# Interface changes in a minibinder against a PqqD family protein

The target was a PqqD family protein from Bacillota.

Target sequence: MGEQASPLISKARNNMAKKQANFLDLVPKKISSVQWIVLDNGCIQIQIPRMSWLDKAVRLFARTPEVMKIDLDEYGSFIWKSIDGTKTTHELCEELNNAFGADIEPLYERFGAYVNILKNNNFIKI

Starting binder sequence: DEEDEEEFSRIFEKAGEGVNEIFGESGKGSMTLEEFLRLKRIYEDFREEMEKFLKKVKDKELKRRFRKIFEAIMDHLRRILSVLSLQFPFQ

The predicted pose of the binder on its target:
């Protein structure tokens, strides 16, 4: 067979490596309109005004707070603080691992999921 | 028909009341994991109960109107649960 690992197999392998590298090279940035504070214990509280929940049917369904307050734990607070627009997702994940590695297994899956939740709720841009 | 509207209202109000109770309690501090899991249960029960109900609605126009409202509520609850899950990422 002198076929160098079939062109189709080599291309698929390269595409998977490229996808992983692309995510690791992304640089998350906080969306500046997101309101948040640092609590007395050093953790982050994200503050979401009720006006961002605009559907009339939703207003009739339930009475949500005027401001929904989301208290991040020590791990989420560390991630949020670390997102300063200068670090790749790879660098952020390594910082999280260095700070908490043994306590947060499986680290990479949980970190990736967390970043995706932040992105999907428009708290960060990647 | 009037029976369908009453049943829709019953399911709608039952779920909304449950949500109101959880957020009324959280005015005293941040939401606990127990409260988050209760909210998740309300979401799942609401979805299941409303989907069962909508299957039985015969009037196609009424069914479409109910489904629009149902989907708006579901989208809202999913977003709320997603945002609140940030509090418990490494539980």
């Amino acid at each position: 067979m002198g076929e160098q690992a079939s062109p189709l197999i080599s291309k698929a392998r390269n595409n998977m490596a490229k996808k992983q590298a692309n995510f690791l090279d992304l640089v998350p940035k906080k969306i500046s309109s997101v309101q948040w504070i640092v609590l007395d214990n050093g953790c982050i509280q994200i503050q979401i005004p009720r006006m961002s929940w605009l559907d009339k049917a939703v207003r009739l369904f339930a009475r949500t707070p005027e401001v929904m307050k989301i208290d991040l734990d020590e791990y989420g607070s560390f991630i949020w603080k670390s997102i300063d627009g200068t670090k790749t997702t790879h660098e952020l994940c390594e910082e999280l691992n260095n700070a908490f590695g043994a306590d947060i297994e499986p680290l990479y899956e949980r970190f990736g999921a967390y970043v995706n939740i932040l992105k999907n709720n428009n708290f960060i841009k990647i | 028909d009037e029976e369908d509207e009453e049943e829709f209202s019953r399911i709608f109000e039952k779920a909304g009341e449950g949500v109101n109770e959880i957020f009324g309690e959280s005015g005293k501090g941040s939401m606990t994991l127990e409260e988050f899991l209760r909210l998740k249960r309300i979401y799942e029960d609401f979805r299941e109960e409303m989907e069962k109900f909508l299957k039985k609605v015969k009037d196609k126009e009424l069914k479409r109107r109910f489904r629009k409202i149902f989907e708006a509520i579901m989208d809202h609850l999913r977003r709320i649960l997603s945002v609140l899950s940030l509090q418990f990422p490494f539980q």

All structures and effects were computed rather than measured, by comparing predicted interfaces.

## The helical face and its adjoining tail

Design 1 changed the binder at Phe23Met in helix 1 and Leu84Asn in helix 3, and it greatly underperformed the starting design, the initial reference, in silico. Phe23 had rested against target Thr64 and Pro65, whereas methionine reached only Pro65. Leu84 had covered target Ile70, but the polar asparagine merely grazed target Asn120. The binder adopted a different pose, possibly because it had lost nonpolar surface on both helices.

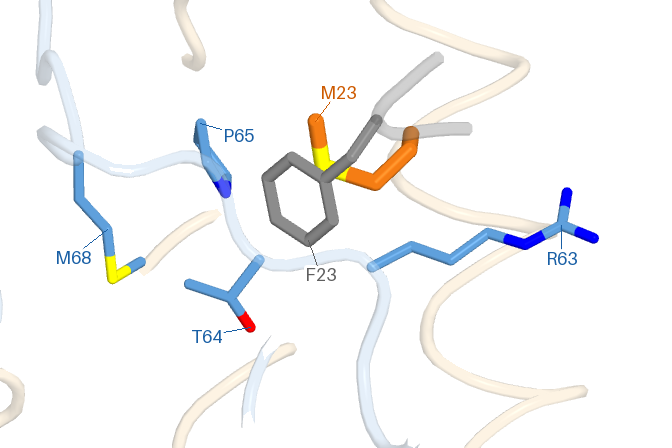
Phe23Met is shown with the old side chain in gray, the new one in orange and target Arg63, Thr64, Pro65 and Met68 in blue. Only one of the repeated predictions is pictured each time, with dashes for its possible hydrogen bonds; some don't hold up in repeat predictions, and the text doesn't count them.

Design 2 combined Val83Leu, Leu84Phe and Leu86Lys, which were predicted to weaken binding sharply. In the reference, these helix 3 residues met a hydrophobic patch that included target Ile48, Ile70, Tyr114, Ile117, Leu118 and Phe123. The variant could not be placed reliably, so its contacts were unknown. Burying a lysine there would probably be costly, although the larger residues at 83 and 84 may also have crowded the site.

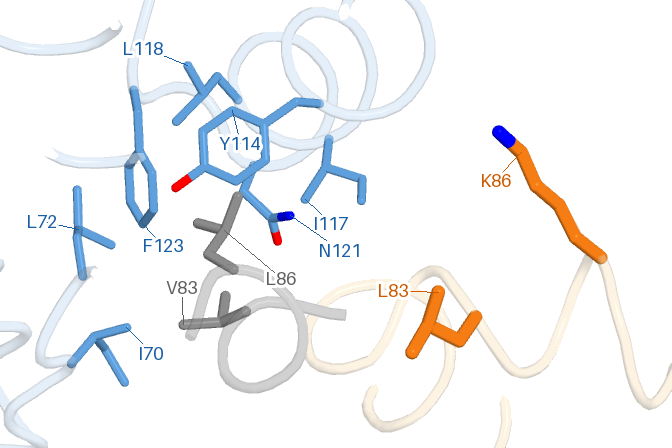
Leu86Lys and Val83Leu are laid onto the reference pose near target Ile70, Tyr114, Ile117, Leu118 and Phe123.

With Gly16Asp and Ser85Glu, design 3 fell far below the reference in silico. Both positions had only brushed the target. Asp16 now hydrogen-bonded to the backbone of target Phe61 and Glu85 lay against target Ile117, but binder Phe12 and Ala15 lost contact with Phe61. Placing carboxylates beside nonpolar side chains may have cost more than the hydrogen bond returned.

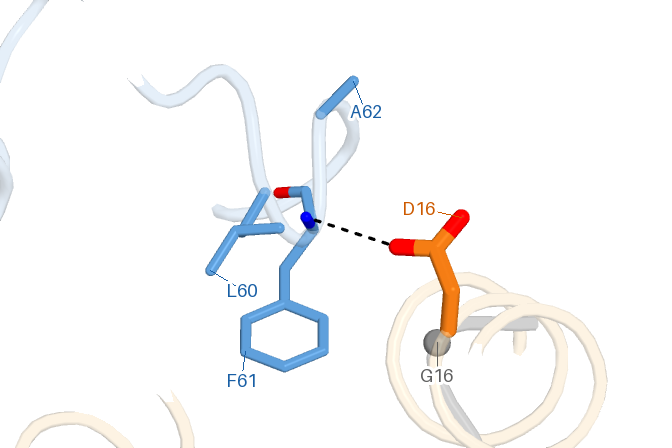
Gly16Asp is shown with target Leu60, Phe61 and Ala62.

Val19Arg and Gln91Met, in design 4, were predicted to weaken binding. Val19 had fitted against target Phe61 and Ala62. Arginine retained Phe61 and formed a salt bridge with target Glu66, but it also approached the positive charge of target Arg50. Binder Asn20 lost its hydrogen bond to the target Arg63 backbone, and binder Phe23 left target Thr64 and Pro65. Position 91 made little contact in either form, so the disturbance of helix 1 seemed the likelier cause.

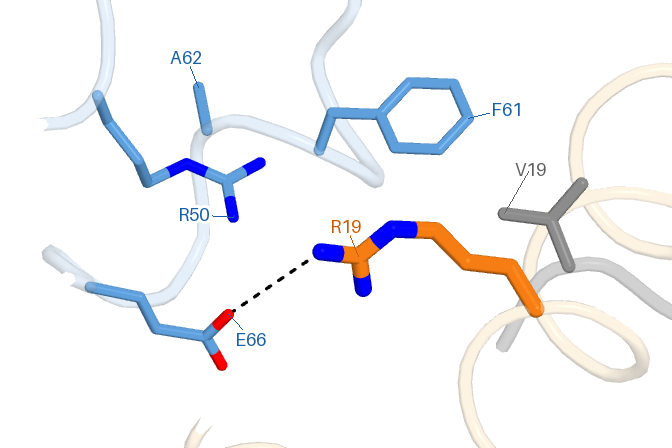
Val19Arg is shown with target Arg50, Phe61, Ala62 and Glu66.

Design 5 carried Ile73Gln and Phe90Gln and underperformed by a wide margin in silico. Ile73 had adjoined target Phe61, while Phe90, in the binder's C-terminal tail, had sat among target Tyr75, Ile104 and Arg110. No reliable pose emerged. Polar amides probably replaced these hydrophobic contacts poorly, but the two effects could not be separated.

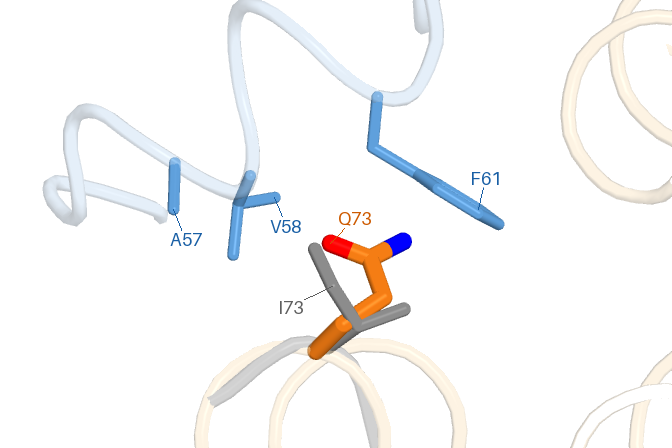
Ile73Gln is laid onto the reference pose beside target Ala57, Val58 and Phe61.

Much weaker binding was also predicted for design 6, comprising Asn20Asp, Ser82Val and Leu86Lys. Asn20 had hydrogen-bonded to the target Arg63 backbone and Ser82 to target Asn121, and neither replacement side chain normally donates a hydrogen bond. The complex again lacked a dependable pose. Leu86Lys was shared with design 2, which cast suspicion on a charge in the hydrophobic patch without isolating it.

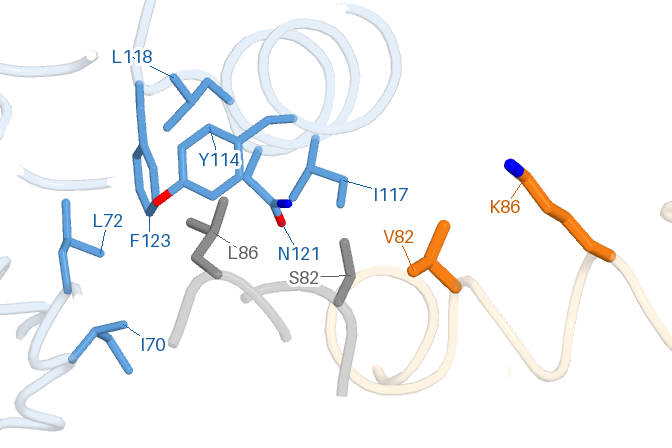
Leu86Lys and Ser82Val are laid onto the reference pose near target Tyr114, Ile117, Leu118, Asn121 and Phe123.

Design 7 paired Phe12Val with Phe90Tyr and strongly underperformed in silico. The smaller valine kept target Leu60 but no longer reached Phe61. Tyr90 retained target Arg110 while losing Tyr75 and Ile104. The added hydroxyl may have suited that site poorly, though reduced coverage of target Phe61 was an equally plausible cause.

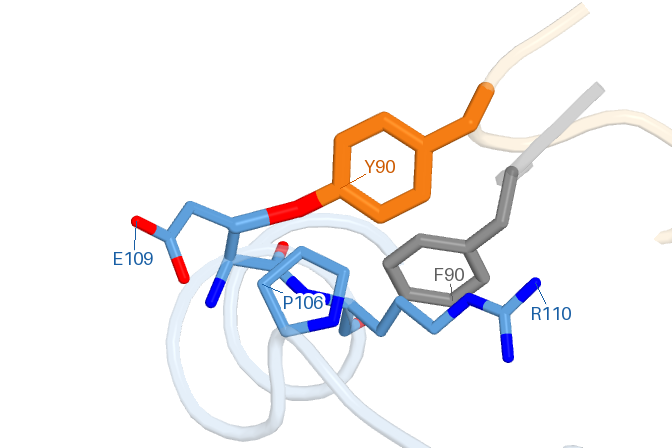
Phe90Tyr is shown near target Pro106, Glu109 and Arg110, with the reference binder laid onto the new pose.

Phe23Leu, Leu77Ile and Gln87Asn together were predicted to weaken binding greatly in design 8. Ile77 preserved the contact with target Phe61, but Leu23 only skimmed target Pro65. Gln87 had lain against target Ile70 and hydrogen-bonded to the backbone of target Asp71. Asparagine, one methylene shorter, made only glancing contact there. Side-chain reach therefore seemed to matter even where the chemistry was similar.

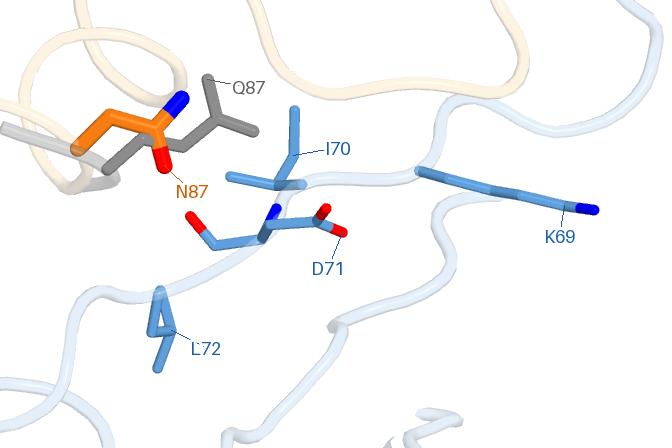
Gln87Asn is shown with target Lys69, Ile70, Asp71 and Leu72.

## Helix 3 near target Asn121

Design 9 introduced Ala15Leu, Ser82Arg and Val83Ile, and it underperformed the reference in silico. Ile83 kept the same partners as valine. Arg82, however, gave up serine's hydrogen bond to target Asn121, and Leu15 lost alanine's contact with target Phe61. Binder Val19 and Phe46 also separated from that ring, suggesting that the helices fitted less closely around it.

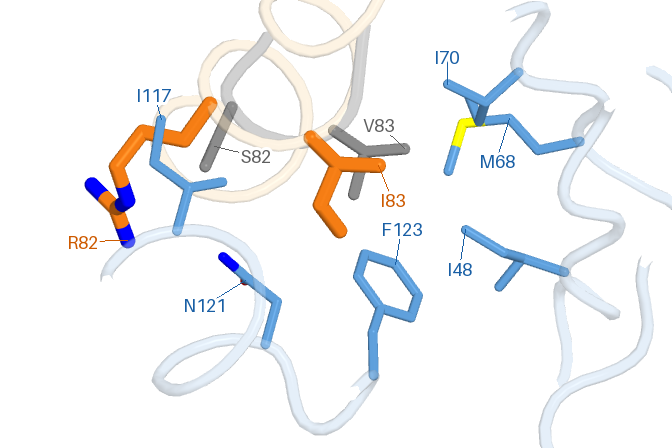
Val83Ile and Ser82Arg are shown with target Ile48, Ile70, Ile117, Asn121 and Phe123.

In design 10, Val83His and Pro89Trp left predicted binding about unchanged. His83 lost target Ile70 but gained a hydrogen bond to target Asn121. Where proline had met target Asp73 and Tyr114, tryptophan spread over Ala113, Tyr114 and Ile117 and hydrogen-bonded to target Arg110. These gains may have been offset as binder Ala15 and Val19 withdrew from target Phe61. Neither change was kept.

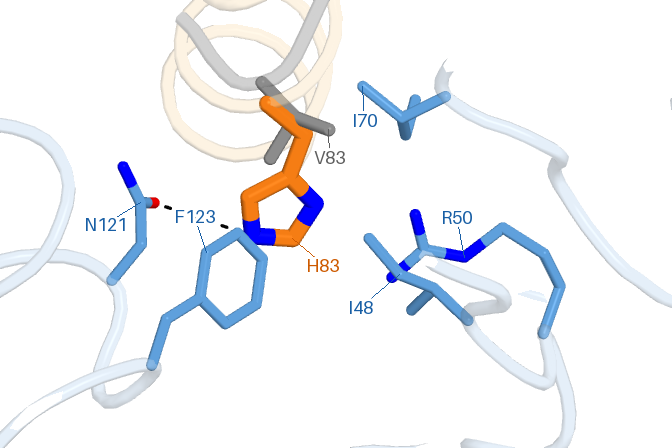
Val83His is shown with target Ile48, Arg50, Ile70, Asn121 and Phe123.

Weaker binding was predicted for design 11, which contained His76Ile and Arg79His. Position 76 exchanged target Val58 for Leu54 and Phe61, and His79 hydrogen-bonded to target Asn121, which arginine had scarcely reached. Meanwhile, binder Phe12 and Ala15 lost target Phe61. Helix 3 may thus have gained contact with that ring at the expense of helix 1.

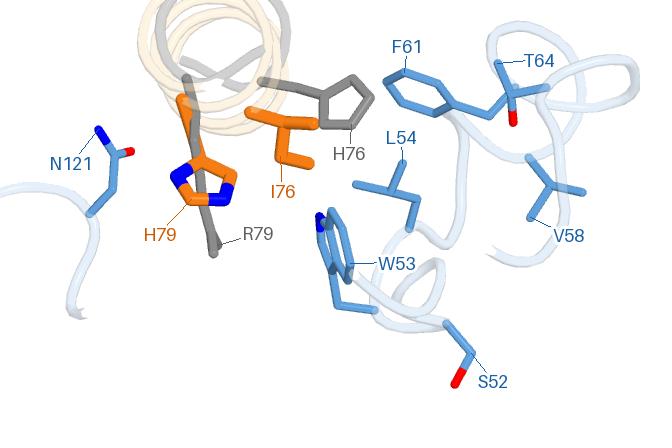
His76Ile and Arg79His are shown with target Leu54, Val58, Phe61 and Asn121.

## The surfaces around target Phe61 and Ile117

Design 12, with Phe12Leu, Asn20Tyr and Ser85Ile, underperformed heavily in silico. Leu12 retained little of phenylalanine's contact with target Leu60 and Phe61. Tyr20 lay against target Arg63 without asparagine's hydrogen bond to its backbone. Although Ile85 engaged target Ile117, the pose shifted and binder Val19 and Phe23 lost contacts, consistent with a loosened helix 1.

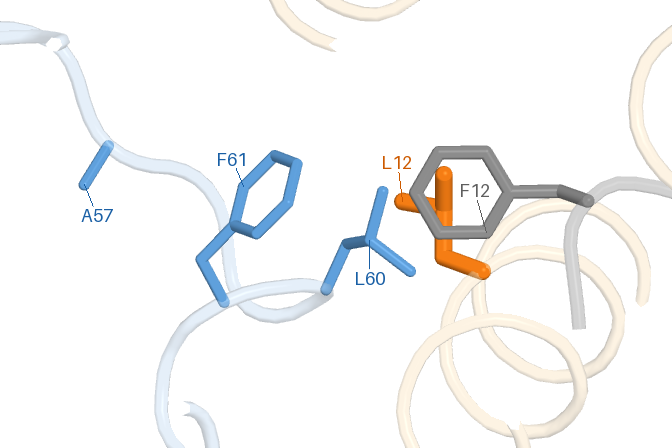
Phe12Leu is shown with target Ala57, Leu60 and Phe61.

Ala15Glu, Ser30Leu and Leu86Met were predicted to weaken binding substantially in design 13. Glu15 put a charge against target Phe61, while Met86 remained in the hydrophobic patch, contacting target Leu72, Ile117, Leu118 and Phe123. Leucine at loop position 30 could not reproduce serine's hydrogen bond to target Asp71, and binder Gln87 lost its bond to the same residue's backbone. Those polar losses offered one plausible explanation.

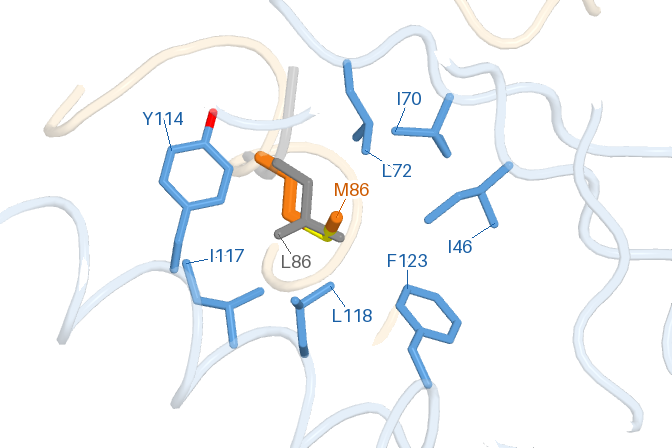
Leu86Met is shown with target Leu72, Tyr114, Ile117, Leu118 and Phe123.

Design 14 combined Ile42Val, Ser82Asn and Pro89Ile and roughly matched the reference in silico. Position 42 had no stable target contact before or after. Asn82 preserved the hydrogen bond to target Asn121 and added contact with Ile117, while Ile89 met target Arg110, Tyr114 and Ile117. The backbone of binder Leu86 lost its hydrogen bond to target Tyr114, perhaps cancelling the gains. The starting design remained the reference.

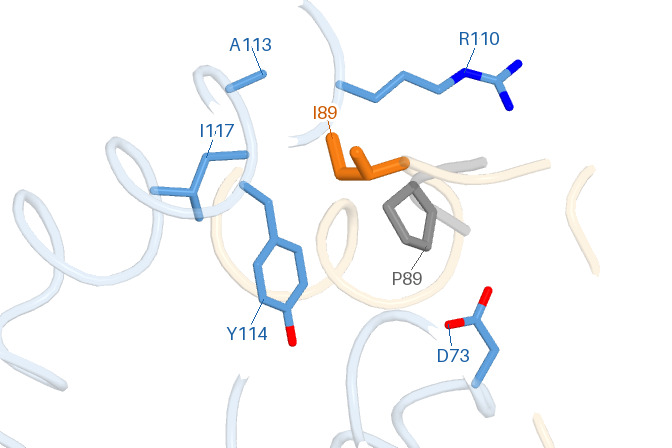
Pro89Ile is shown with target Asp73, Arg110, Ala113, Tyr114 and Ile117.

## The target loop and strand from Arg63 to Asp71

Design 15 introduced Gly24Asp, Ser26Met and His76Gly, and it outperformed the reference in silico. Positions 24 and 26 had made no lasting contact, but Asp24 now formed a salt bridge with target Arg63 and Met26 rested on target Pro65. In the adjoining binder loop, the Lys28 backbone hydrogen-bonded to target Lys69, which binder Ser30 also contacted. Gly76 surrendered most of histidine's contact with target Val58. Extending the interface at the end of helix 1 plausibly helped, although no single change could be credited. All three were carried forward in the new reference.

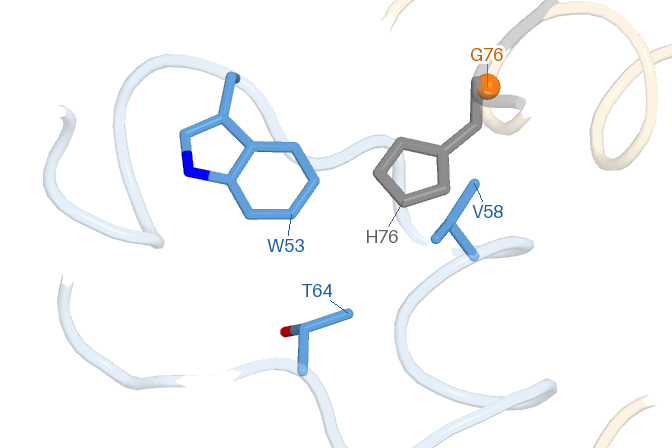
His76Gly is shown with target Trp53, Val58 and Thr64.

Adding Leu86Arg and Gln87Glu in design 16 was predicted to weaken binding severely. Leu86 had occupied the hydrophobic patch and Gln87 had bonded to the target Asp71 backbone, yet neither replacement held a stable contact. The pose shifted, bringing binder Met31 alongside target Met68, Lys69 and Ile70. As with lysine earlier, a charge at 86 probably resisted burial, and glutamate lacked the hydrogen-bond donor of glutamine.

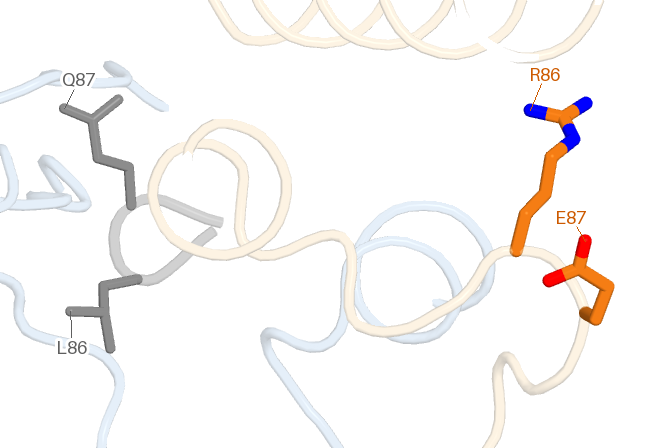
Leu86Arg and Gln87Glu are shown with the reference binder laid onto the new pose and no target residue close enough to draw.

Design 17, carrying Gln87Lys and Phe90Ala, greatly underperformed the reference in silico. Lys87 only brushed target Ile70 and Asp71 and lacked the hydrogen bond to the backbone. Ala90 lost the aromatic ring's contacts with target Tyr75 and Arg110. Like asparagine and glutamate, lysine did not reproduce the Gln87 interactions, suggesting that both length and an amide mattered, though removal of the ring could also explain the result.

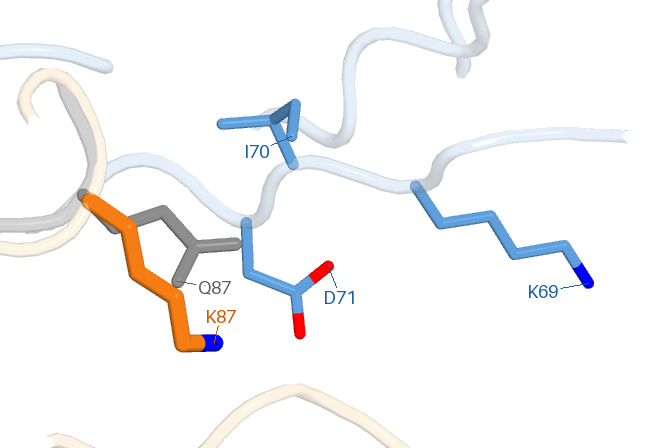
Gln87Lys is shown with target Lys69, Ile70 and Asp71.

## The target helix from Arg110 to Asn121

Ser82Tyr and Pro89Ile, in design 18, were predicted to strengthen binding. Tyr82 exchanged serine's hydrogen bond to target Asn121 for one to Asn120 and also lay against target Ile117. Ile89 contacted target Ala113 and Tyr114, and its backbone hydrogen-bonded to target Arg110. Binder Phe90 gained target Gly76 and Ile79, and binder Leu86 gained target Ile70, although some contacts elsewhere lapsed, including that of binder Met26 with target Pro65.

Removing proline may have let the tail settle against the target. However, Pro89Ile had also appeared in design 14 without a net gain, so any benefit probably depended on Tyr82 or the other surrounding changes. Design 18 became the reference.

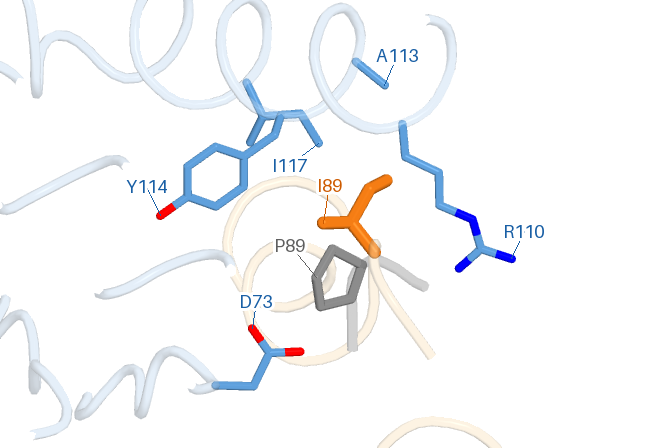
Pro89Ile is shown beside target Asp73, Arg110, Ala113, Tyr114 and Ile117.

Design 19 added Asp24Asn and Leu86Phe and underperformed that reference by a large margin in silico. Neutral Asn24 lost the salt bridge to target Arg63. Phe86 kept leucine's partners and added target Leu72, but binder Ile89 lost its backbone bond to target Arg110 and binder Phe90 left target Phe111. The larger ring may have displaced the tail, an effect that could not be separated from the lost charge pair. Both changes were discarded.

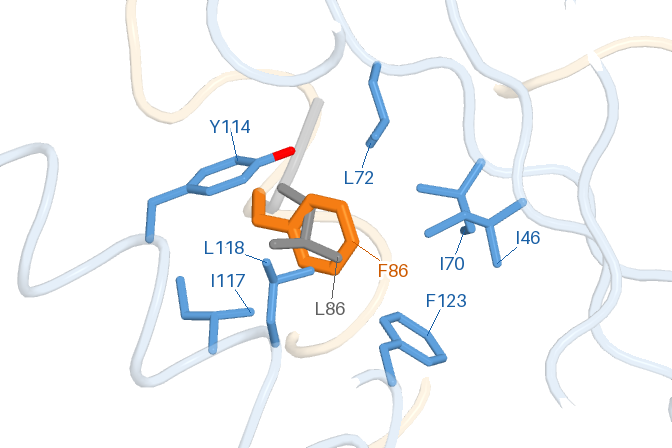
Leu86Phe is shown with target Ile70, Leu72, Tyr114, Ile117, Leu118 and Phe123.

## The whole interface

Design 18 was the best overall, carrying Gly24Asp, Ser26Met, His76Gly, Ser82Tyr and Pro89Ile. It far outperformed the starting design in silico, and its interface was predicted with confidence.

Final binder sequence: DEEDEEEFSRIFEKAGEGVNEIFDEMGKGSMTLEEFLRLKRIYEDFREEMEKFLKKVKDKELKRRFRKIFEAIMDGLRRILYVLSLQFIFQ

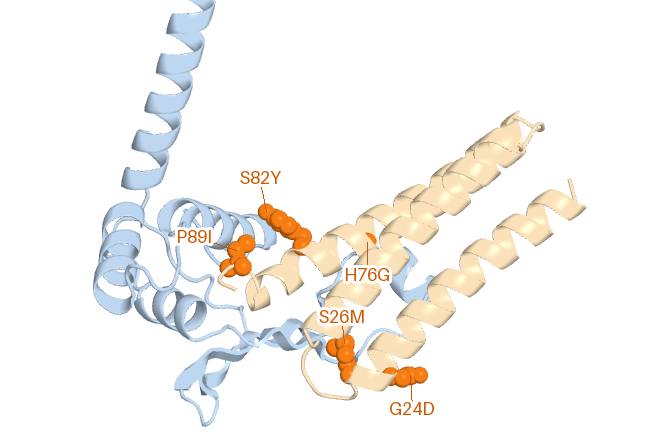
The final complex is shown with the target in pale blue, the binder in pale orange and the side chains that differ from the start as orange spheres.

The predictions favored a binder that covered two hydrophobic regions of the target. Binder Phe12, Ala15, Val19, Phe46 and Ile73 surrounded target Phe61, with binder Phe23 on the neighboring loop. Binder Val83 and a medium-sized, nonpolar Leu86 occupied the patch around target Ile70 and Phe123, while binder Ile89 and an aromatic Phe90 extended that coverage toward target Tyr114 and Tyr75.

The favored polar residues had specific partners: an amide at binder position 20 for the target Arg63 backbone, an acid at 24 for its side chain, and serine at 30 and glutamine at 87 for target Asp71. At binder position 82, tyrosine supplied both nonpolar contact and a hydrogen bond to target Asn120.

Because changes were always made in groups, the preferences at individual positions remained inferences. With that limit, the predictions argued against charge or extra bulk at binder position 86, replacement of binder Gln87 or Phe90, smaller side chains at 12 and 23, and charged residues facing target Phe61. They favored adding contacts at the edges of the interface while keeping both hydrophobic regions covered.